The target is a heavy-metal-associated domain-containing protein from Eubacteriales, with the sequence: MQKKFKIEVDCANCAAKIETAIKALPGVKNASVSFMAQKLLLEADDDKFDAVLKDAVKTAKKVEPDFEIEL

The starting binder is an antibody Fv, with these heavy and light variable domains: VH: EVQLVESGGGLVQPGGSLRLSCAASGFLLSFYRIHWVRQAPGKGLEWVASIDLLFDETSYADSVKGRFTISADTSKNTAYLQMNSLRAEDTAVYYCARLPYGRYPPRSGIKHNRRDYWGQGTLVTVSS VL: DIQMTQSPSSLSASVGDRVTITCRASQSISYGLAWYQQKPGKAPKLLIYSASNLQSGVPSRFSGSRSGTDFTLTISSLQPEDFATYYCQQKYYLPYTFGQGTKVEIK

The predicted pose of the binder on its target:
């Protein structure tokens, strides 16, 4: 399953750090975080997607406390 | 659409208990911090408690610590405020809210939709 | 806890006037300040986040600024619908304390 989400990130370096950290999480098949598009793309197996998404959002907020996502 | 609906307010005697509910729709409670904010009649806003299910964190104002407990049931997408040992000064309209973060300015030229969401409020009256 | 000292407690102004409301934090909160408008019988509504950023759908006559621990909400040309109570809130450290509020009355 692959989904795109609207996000709020405040700098390009923050977006790059978030993307790198999300890509390293267990169960992530693909991820991208675009500062210019203000989007998160996340791919994971269907049965694990919700858990992987929660981990991804948690990781993003650790990197950028003001990170927001539209779920 | 995102909505928050409080319920469970009413009249209670000092020393009594009430449980407030905050039913969330249009978003998954597990991903957001939920706050309780109260307003005594004719007075200002007072932050009461928060729960962050993403990080498993709760926090309380000193005025309610030890008496109030915030919790949530993700299967019902609902947050709760258990209020024990109620006092006259706890009389207020109680709001639940989803408030955006905002410690730092966003980068110039990018508009963020950092929207707050509030319920309608539920009145708690503590009176003999 | 961070104390938010808001002033004035109330003011009266005419339509078209420039109105300023201030909040002072008892310690540094960086840009972690929000401004809310509240009308009688309604929940608060976010106007300004991160000290100076206008929330979507809020008229451009509202603006916010920061100088150290001093924060200002400005209404550049007061309108009849701006009759309300305004609150600041710091959102840098829990507990997220509010200012005491400023009631704005239009004459």
């Amino acid at each position: 399953m692959q989904k795109k989400f609207k996000i709020e990130v405040d700098c390009a370096n923050c977006a790059a750090k978030i993307e790198t950290a999300i890509k390293a999480l267990p169960g992530v098949k693909n991820a991208s975080v675009s500062f210019m598009a203000q989007k998160l793309l996340l791919e994971a197996d269907d049965d694990k997607f919700d858990a992987v998404l929660k981990d991804a959002v948690k990781t993003a907020k650790k990197v950028e406390p003001d990170f927001e996502i539209e779920l | 659409e995102v909505q928050l609906v409080e319920s469970g307010g009413g009249l209670v005697q000092p020393g009594g208990s009430l449980r407030l509910s905050c039913a969330a729709s249009g978003f998954l409670l597990s991903f957001y911090r939920i706050h309780w904010v109260r307003q005594a009649p004719g007075k200002g806003l007072e932050w009461v408690a928060s729960i962050d299910l993403l990080f498993d964190e709760t926090s309380y104002a000193d005025s309610v610590k030890g008496r109030f407990t915030i919790s949530a049931d993700t299967s019902k997408n609902t947050a709760y405020l258990q209020m024990n040992s109620l006092r006259a000064e706890d009389t207020a309209v109680y709001y639940c809210a989803r408030l955006p973060y905002g410690r730092y300015p966003p980068r110039s030229g990018i508009k963020h939709n950092r929207r707050d969401y509030w319920g309608q409020g539920t009145l708690v009256t503590v009176s003999s | 806890d961070i104390q938010m000292t808001q002033s004035p407690s109330s003011l009266s102004a005419s339509v078209g006037d420039r109105v300023t409301i201030t909040c002072r934090a008892s310690q540094s909160i960086s840009y972690g300040l929000a401004w809310y408008q509240q009308k009688p019988g309604k929940a608060p509504k976010l106007l300004i986040y991160s000290a100076s950023n206008l929330q979507s759908g809020v008229p451009s006559r509202f603006s916010g600024s920061r100088s150290g621990t001093d924060f200002t909400l400005t209404i550049s040309s007061l309108q009849p619908e701006d009759f309300a109570t305004y609150y600041c809130q710091q959102k840098y450290y829990l507990p997220y304390t509010f200012g005491q509020g400023t009631k704005v009355e239009i004459k």

The site on the target has two chemically different parts. A helix presents L53, V57 and the lysines K54, K58, K61 and K62, which, with the terminal L71, offer a surface for nonpolar side chains. Beside it lies an acidic region of loops and strands containing E8, D10, E64, D66 and E68, with F35 and Q38 nearby. Heavy CDR-H1 and CDR-H2 meet the helix, while CDR-H3 spans the acidic region. Numbering is sequential along each chain, without an antibody scheme. All structures and binding changes described here are computed predictions rather than observations.

Each mutant is built on the best design so far, the incumbent, and is compared with it.

## Mutant 1: heavy 101

With heavy Y101->L, the binder is predicted to bind the target far more tightly. The tyrosine lies against target K61 and D66, and its backbone hydrogen-bonds to target E68. Leucine trades these for contact with target P65. A compact aliphatic side chain may fit the proline ring better, although the contacts alone do not explain so large a gain. This mutant becomes the incumbent.

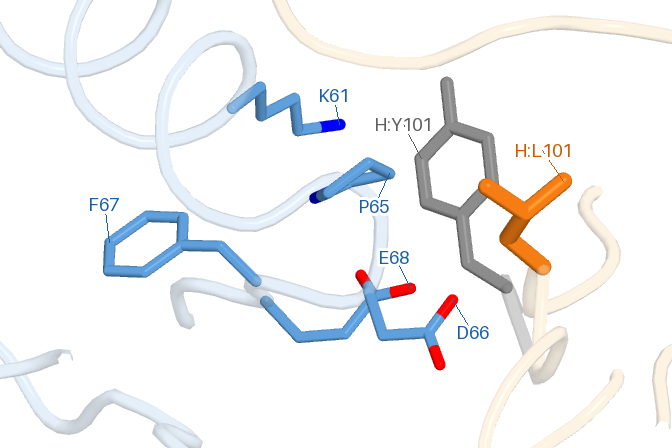
Heavy Y101->L, with the old side chain gray, the new one orange, and target K61, P65, D66, F67 and E68 blue. In every panel, a dashed line is a polar contact in that particular model; some don't hold up in repeat predictions, and the text doesn't count them.

## Mutant 2: heavy 55 and 113

Following heavy F55->M and N113->R, the target is expected to be bound about as well as by the incumbent. Methionine keeps the ring's contacts with target K58 and K61 but misses K62. Arginine retains the backbone hydrogen bond to target E8 while bringing a like charge near target K6. Gains elsewhere, including a hydrogen bond from heavy H112 to target E8, may offset these costs. The incumbent stays.

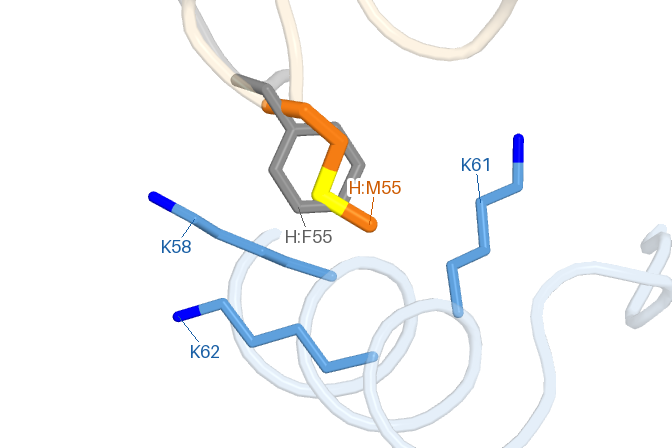
Heavy F55->M beside target K58, K61 and K62.

## Mutant 3: heavy 26 and 114

Engineered into the incumbent, heavy G26->T and R114->E greatly loosen predicted binding. The glycine only grazes target L71, whereas the arginine forms salt bridges with target E8 and D10. The mutant cannot be placed reliably on the target. Repulsion between the new glutamate and those acids is a plausible cause, though neither swap is isolated.

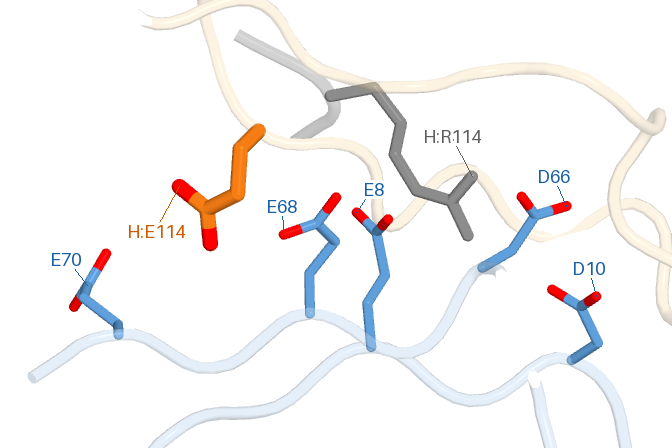
Heavy R114->E with target E8, D10, D66, E68 and E70.

## Mutant 4: heavy 27 and 32

With heavy F27->S and Y32->S, the modelled binder holds the target far less tightly. The phenylalanine makes marginal contact with target L71, and the tyrosine hydrogen-bonds to the backbone of target I69 and L71. Neither serine keeps a lasting contact. Serine is probably too short to replace the tyrosine, and removing both rings may also unsettle CDR-H1.

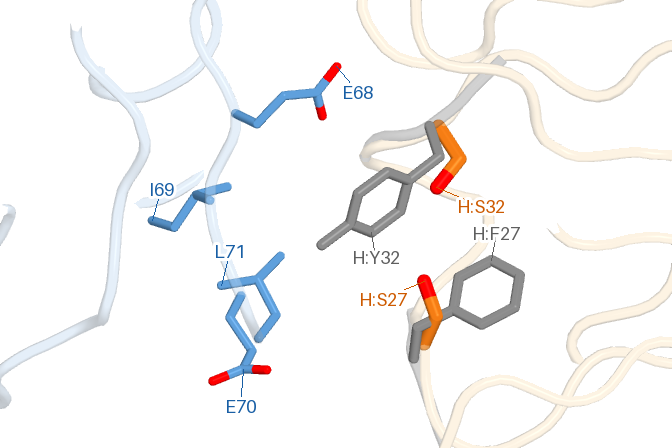
Heavy Y32->S and F27->S near target E68, I69, E70 and L71.

## Mutant 5: heavy 28 and 101

Following heavy L28->F and L101->N, predicted binding is far worse than the incumbent's. Heavy 28 brushes target L71 as either residue. Asparagine replaces leucine's nonpolar contact on target P65 with a hydrogen bond to its backbone, and recovers the original tyrosine's contacts with target D66 and E68. These polar contacts may not repay the cost of removing an amide from water.

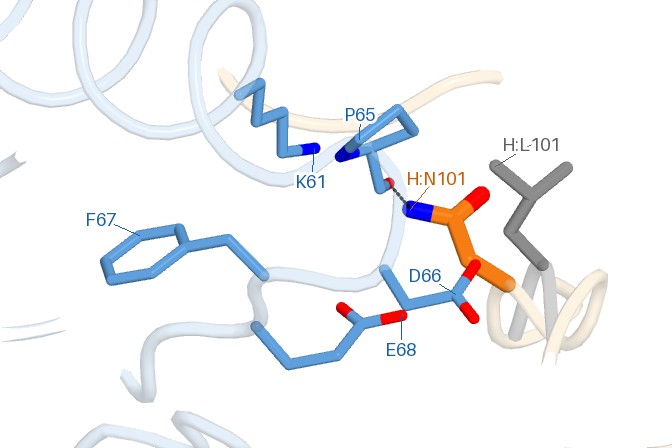
Heavy L101->N among target K61, P65, D66 and E68.

## Mutant 6: heavy 30 and 103

Introduced into the incumbent, heavy S30->N and R103->G sharply weaken computed binding. The serine has no stable target partner, and the arginine bonds to target D66 through its backbone. No dependable structure emerges for the mutant complex. Glycine could in principle keep that bond, so added flexibility in CDR-H3 is one possible explanation.

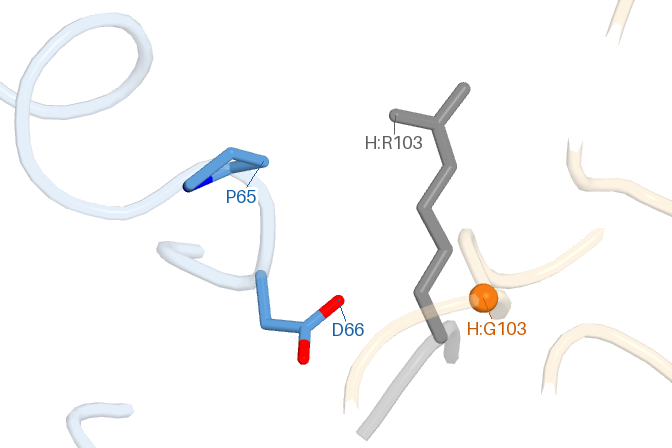
Heavy R103->G next to target P65 and D66.

## Mutant 7: heavy 31 and 112

With heavy F31->M and H112->Y, the binder is predicted to bind less tightly. The phenylalanine rests on target L53, K54, V57 and L71, and methionine loses L53. Tyrosine stays against target E8 and V9 but exchanges histidine's hydrogen bond to target D10 for one to the V9 backbone. Either change could account for the decline.

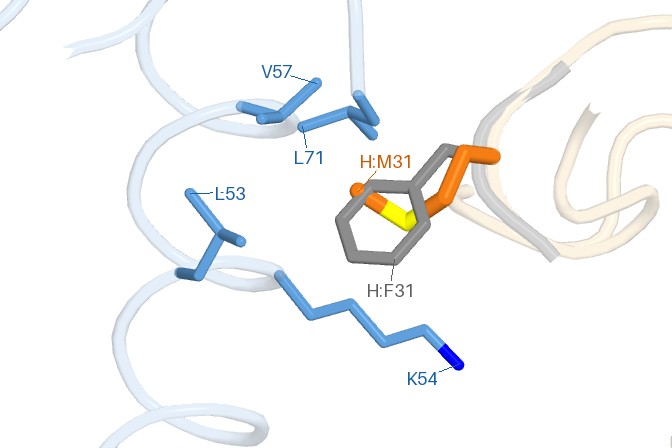
Heavy F31->M against target L53, K54, V57 and L71.

## Mutant 8: heavy 32 and 114

Following heavy Y32->F and R114->Y, the target is expected to be bound worse than by the incumbent. Phenylalanine lacks the hydroxyl that bonds to the backbone of target I69 and L71. The new tyrosine merely skims target E8, giving up arginine's salt bridges to E8 and D10. Heavy K111 now pairs with target D10, apparently without making up the loss.

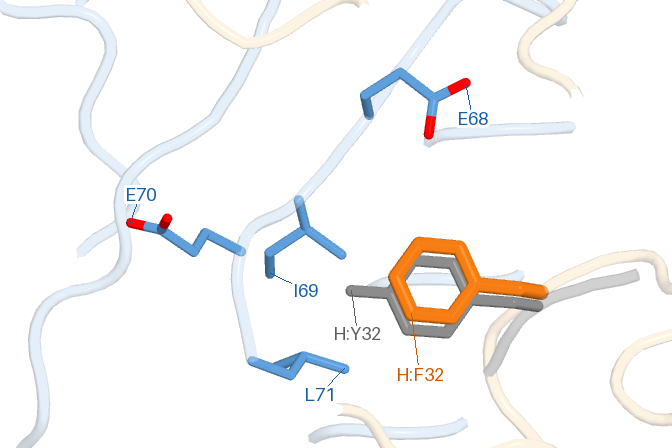
Heavy Y32->F alongside target E68, I69, E70 and L71.

## Mutant 9: heavy 55 and 107

Built into the incumbent, heavy F55->W and R107->W greatly loosen modelled binding. At heavy 55, tryptophan keeps target K58 and K62 but loses K61, and neighbouring heavy L54 leaves target V57. At heavy 107, a faint contact with target C11 becomes firmer. The pattern suggests that the larger ring disturbs the seating of CDR-H2 on the helix.

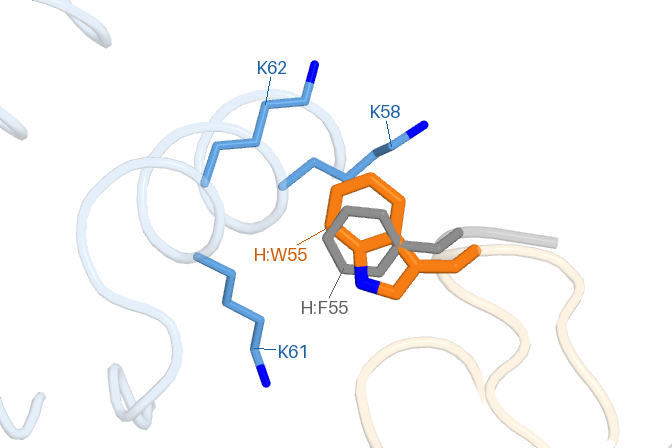
Heavy F55->W beside target K58, K61 and K62.

## Mutant 10: heavy 100 and 112

With heavy P100->N and H112->F, the binder is computed to bind about as tightly. Heavy 100 remains at the fringe of target E68. Phenylalanine lies against target E8 and D10 without histidine's hydrogen bond. New contacts elsewhere, including a salt bridge from heavy R107 to target E64, may compensate. The incumbent is still mutant 1.

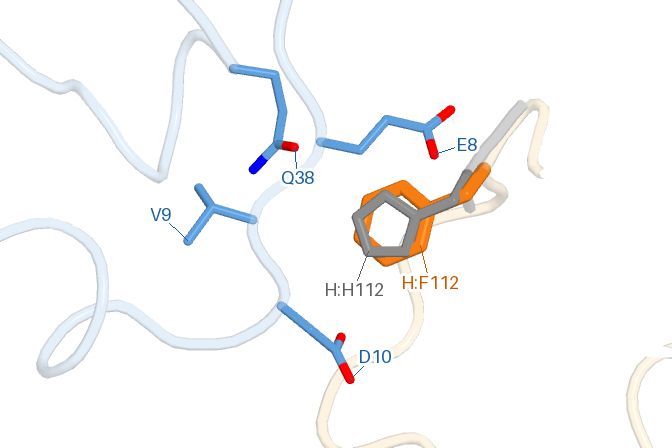
Heavy H112->F with target E8, V9, D10 and Q38.

## Mutant 11: heavy 30 and 103

Following heavy S30->F and R103->T, the target is predicted to be bound better than by the incumbent. Unlike serine, phenylalanine reaches target K54, whose long aliphatic stem can support a ring. Threonine keeps the backbone hydrogen bond to target D66 and adds its own side-chain bond. The backbones of heavy L28 and F31 also gain hydrogen bonds, to target L71 and K61 respectively. Either swap may contribute, and both are carried forward.

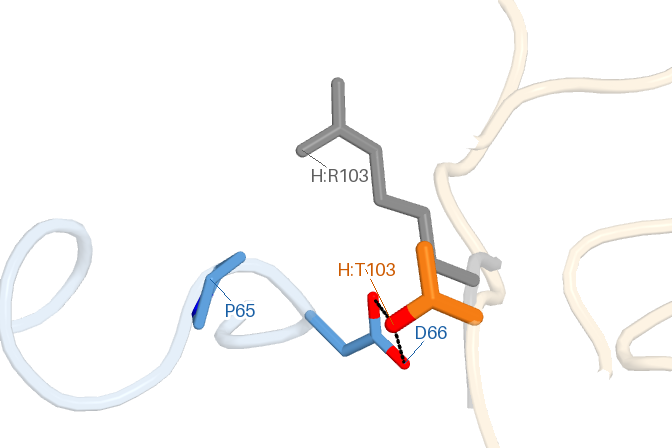
Heavy R103->T next to target P65 and D66.

## Mutant 12: heavy 27 and 110

Engineered into the new incumbent, heavy F27->K and I110->T severely weaken predicted binding. Lysine replaces a marginal contact on target L71 with a salt bridge to target D50, but CDR-H1 loses hydrogen bonds to target L71 and K61. Threonine keeps isoleucine's contact with target Q38 and loses F35. A shifted loop and reduced nonpolar contact may outweigh the new charge pairing.

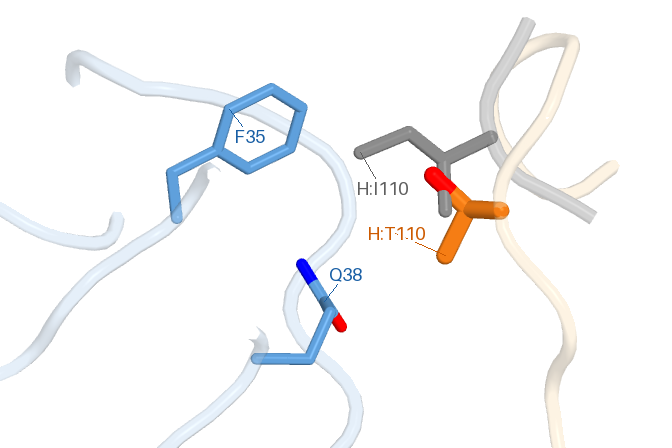
Heavy I110->T near target F35 and Q38.

## Mutant 13: heavy 54 and 101

With heavy L54->F and L101->P, the binder is expected to bind far less tightly. In the incumbent, heavy L54 sits on target K54, V57 and K58, and heavy L101 on target P65. The mutant's placement is too uncertain to assign contacts. The ring might crowd the helix, or proline might distort CDR-H3.

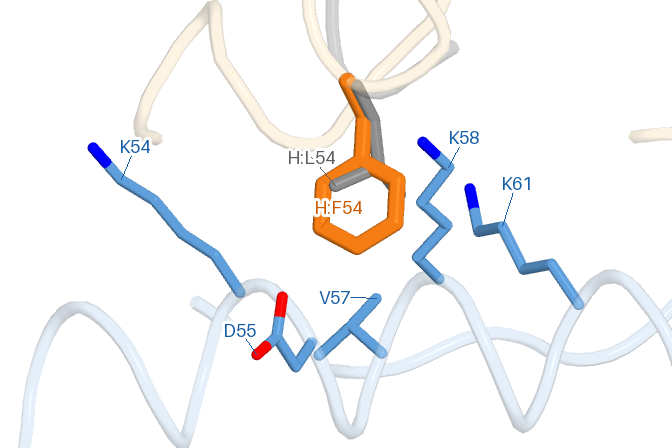
Heavy L54->F, laid onto the earlier design's pose, with target K54, D55, V57, K58 and K61.

## Mutant 14: heavy 104 and 106

Following heavy Y104->R and P106->I, modelled binding is better than the incumbent's. The tyrosine scarcely meets target D10 and D66, whereas arginine forms a salt bridge with target E64 and a backbone hydrogen bond to D66. The proline grazes target D10, and isoleucine finds no consistent partner. Charge pairing is the likelier explanation, though removing proline may also reshape the loop. Both swaps join the incumbent.

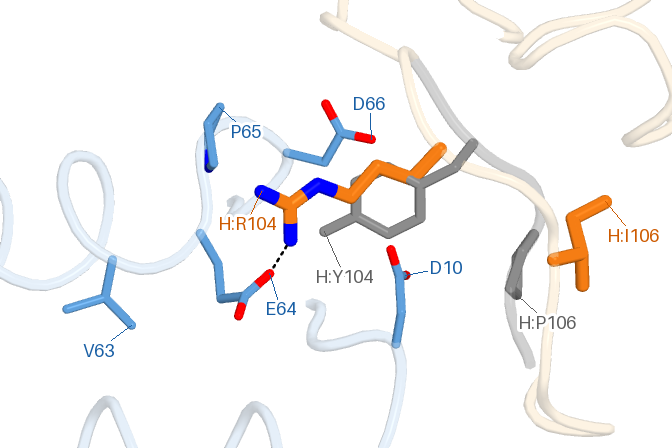
Heavy Y104->R and P106->I with target D10, V63, E64, P65 and D66.

## Mutant 15: heavy 31

Placed in the incumbent, heavy F31->W loosens predicted binding. Tryptophan covers target L53, K54, V57 and L71, as phenylalanine does, but the backbone hydrogen bond to target K61 disappears. Heavy L28 also loses its bond to target L71, and heavy R114 its contact with target E68. The bulkier ring probably displaces the surrounding backbone.

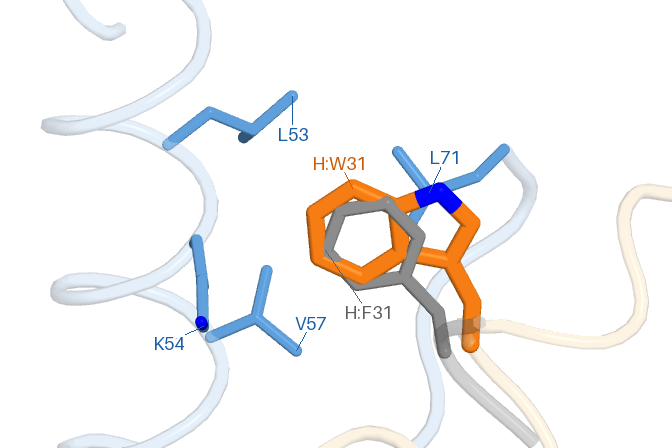
Heavy F31->W against target L53, K54, V57 and L71.

## Mutant 16: heavy 55 and 114

With heavy F55->D and R114->Y, the binder is computed to bind far less tightly. The swaps remove the ring lying across target K58, K61 and K62 and the charge paired with target E8 and D10. No trustworthy bound arrangement results. Whatever attraction aspartate has for the lysines seems insufficient to cover the combined loss.

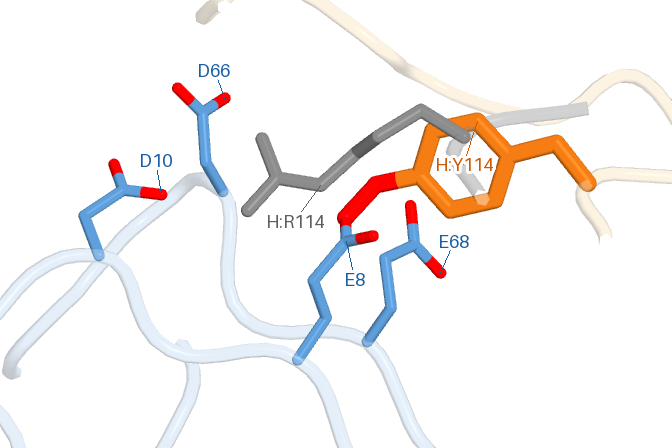
Heavy R114->Y among target E8, D10, D66 and E68.

## Mutant 17: heavy 114

Following heavy R114->Q, the target is expected to be bound worse than by the incumbent. Glutamine retains contact with target E68 but loses the salt bridges to E8 and D10 and the hydrogen bond to the D66 backbone. This lone swap suggests that the position needs arginine's charge and reach, consistent with the mutants carrying glutamate or tyrosine there.

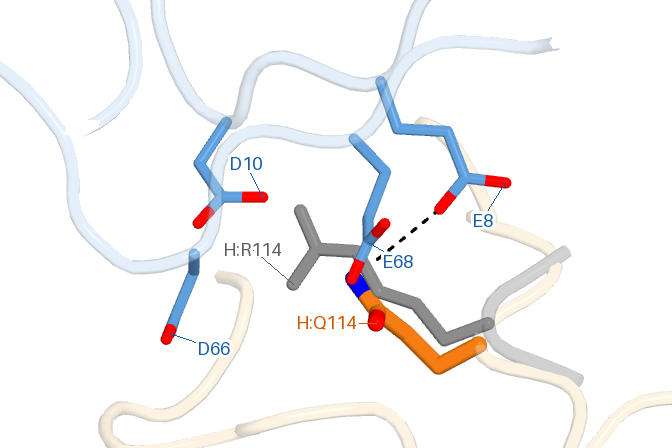
Heavy R114->Q among target E8, D10, D66 and E68.

## The final design and the target's preferences

The best design overall is mutant 14, which carries heavy S30->F, Y101->L, R103->T, Y104->R and P106->I. It is predicted to bind far better than the starting antibody, and its interface is modelled with confidence.

Its sequence is: VH: EVQLVESGGGLVQPGGSLRLSCAASGFLLFFYRIHWVRQAPGKGLEWVASIDLLFDETSYADSVKGRFTISADTSKNTAYLQMNSLRAEDTAVYYCARLPLGTRPIRSGIKHNRRDYWGQGTLVTVSS VL: DIQMTQSPSSLSASVGDRVTITCRASQSISYGLAWYQQKPGKAPKLLIYSASNLQSGVPSRFSGSRSGTDFTLTISSLQPEDFATYYCQQKYYLPYTFGQGTKVEIK

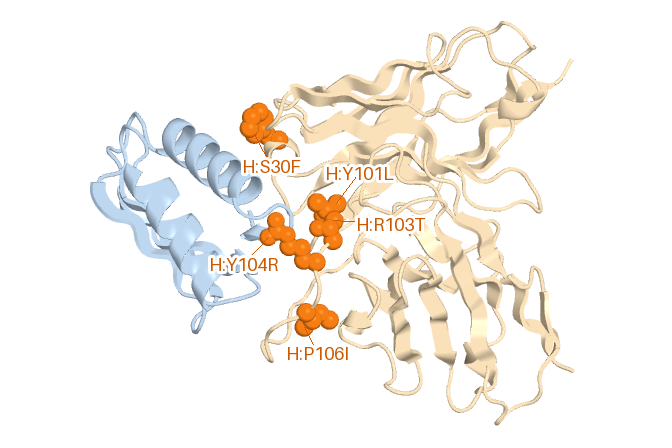
The final complex, with the target pale blue, the binder pale orange, and side chains that differ from the start as orange spheres.

Along the target's helix and terminus, the predictions favor nonpolar side chains of fitting size: phenylalanine at heavy 31 and 55, leucine at heavy 54, and possibly a ring at heavy 30. Methionine seems tolerable at heavy 55. Heavy 32 is best left as tyrosine, whose hydroxyl reaches the target backbone.

Across the acidic region, they favor arginine at heavy 114 for target E8 and D10, and leucine at heavy 101 for target P65, both supported by isolated swaps. Paired swaps point less certainly to arginine at heavy 104 for target E64, threonine at heavy 103 for target D66, and isoleucine at heavy 110 for target F35. Heavy 112 appears to accept histidine or phenylalanine.

The predictions argue against neutralizing or reversing the charge at heavy 114 and enlarging the ring at heavy 31. More tentatively, they disfavor extra bulk in CDR-H2, polar replacements for the nonpolar contact residues, proline at heavy 101 and glycine at heavy 103.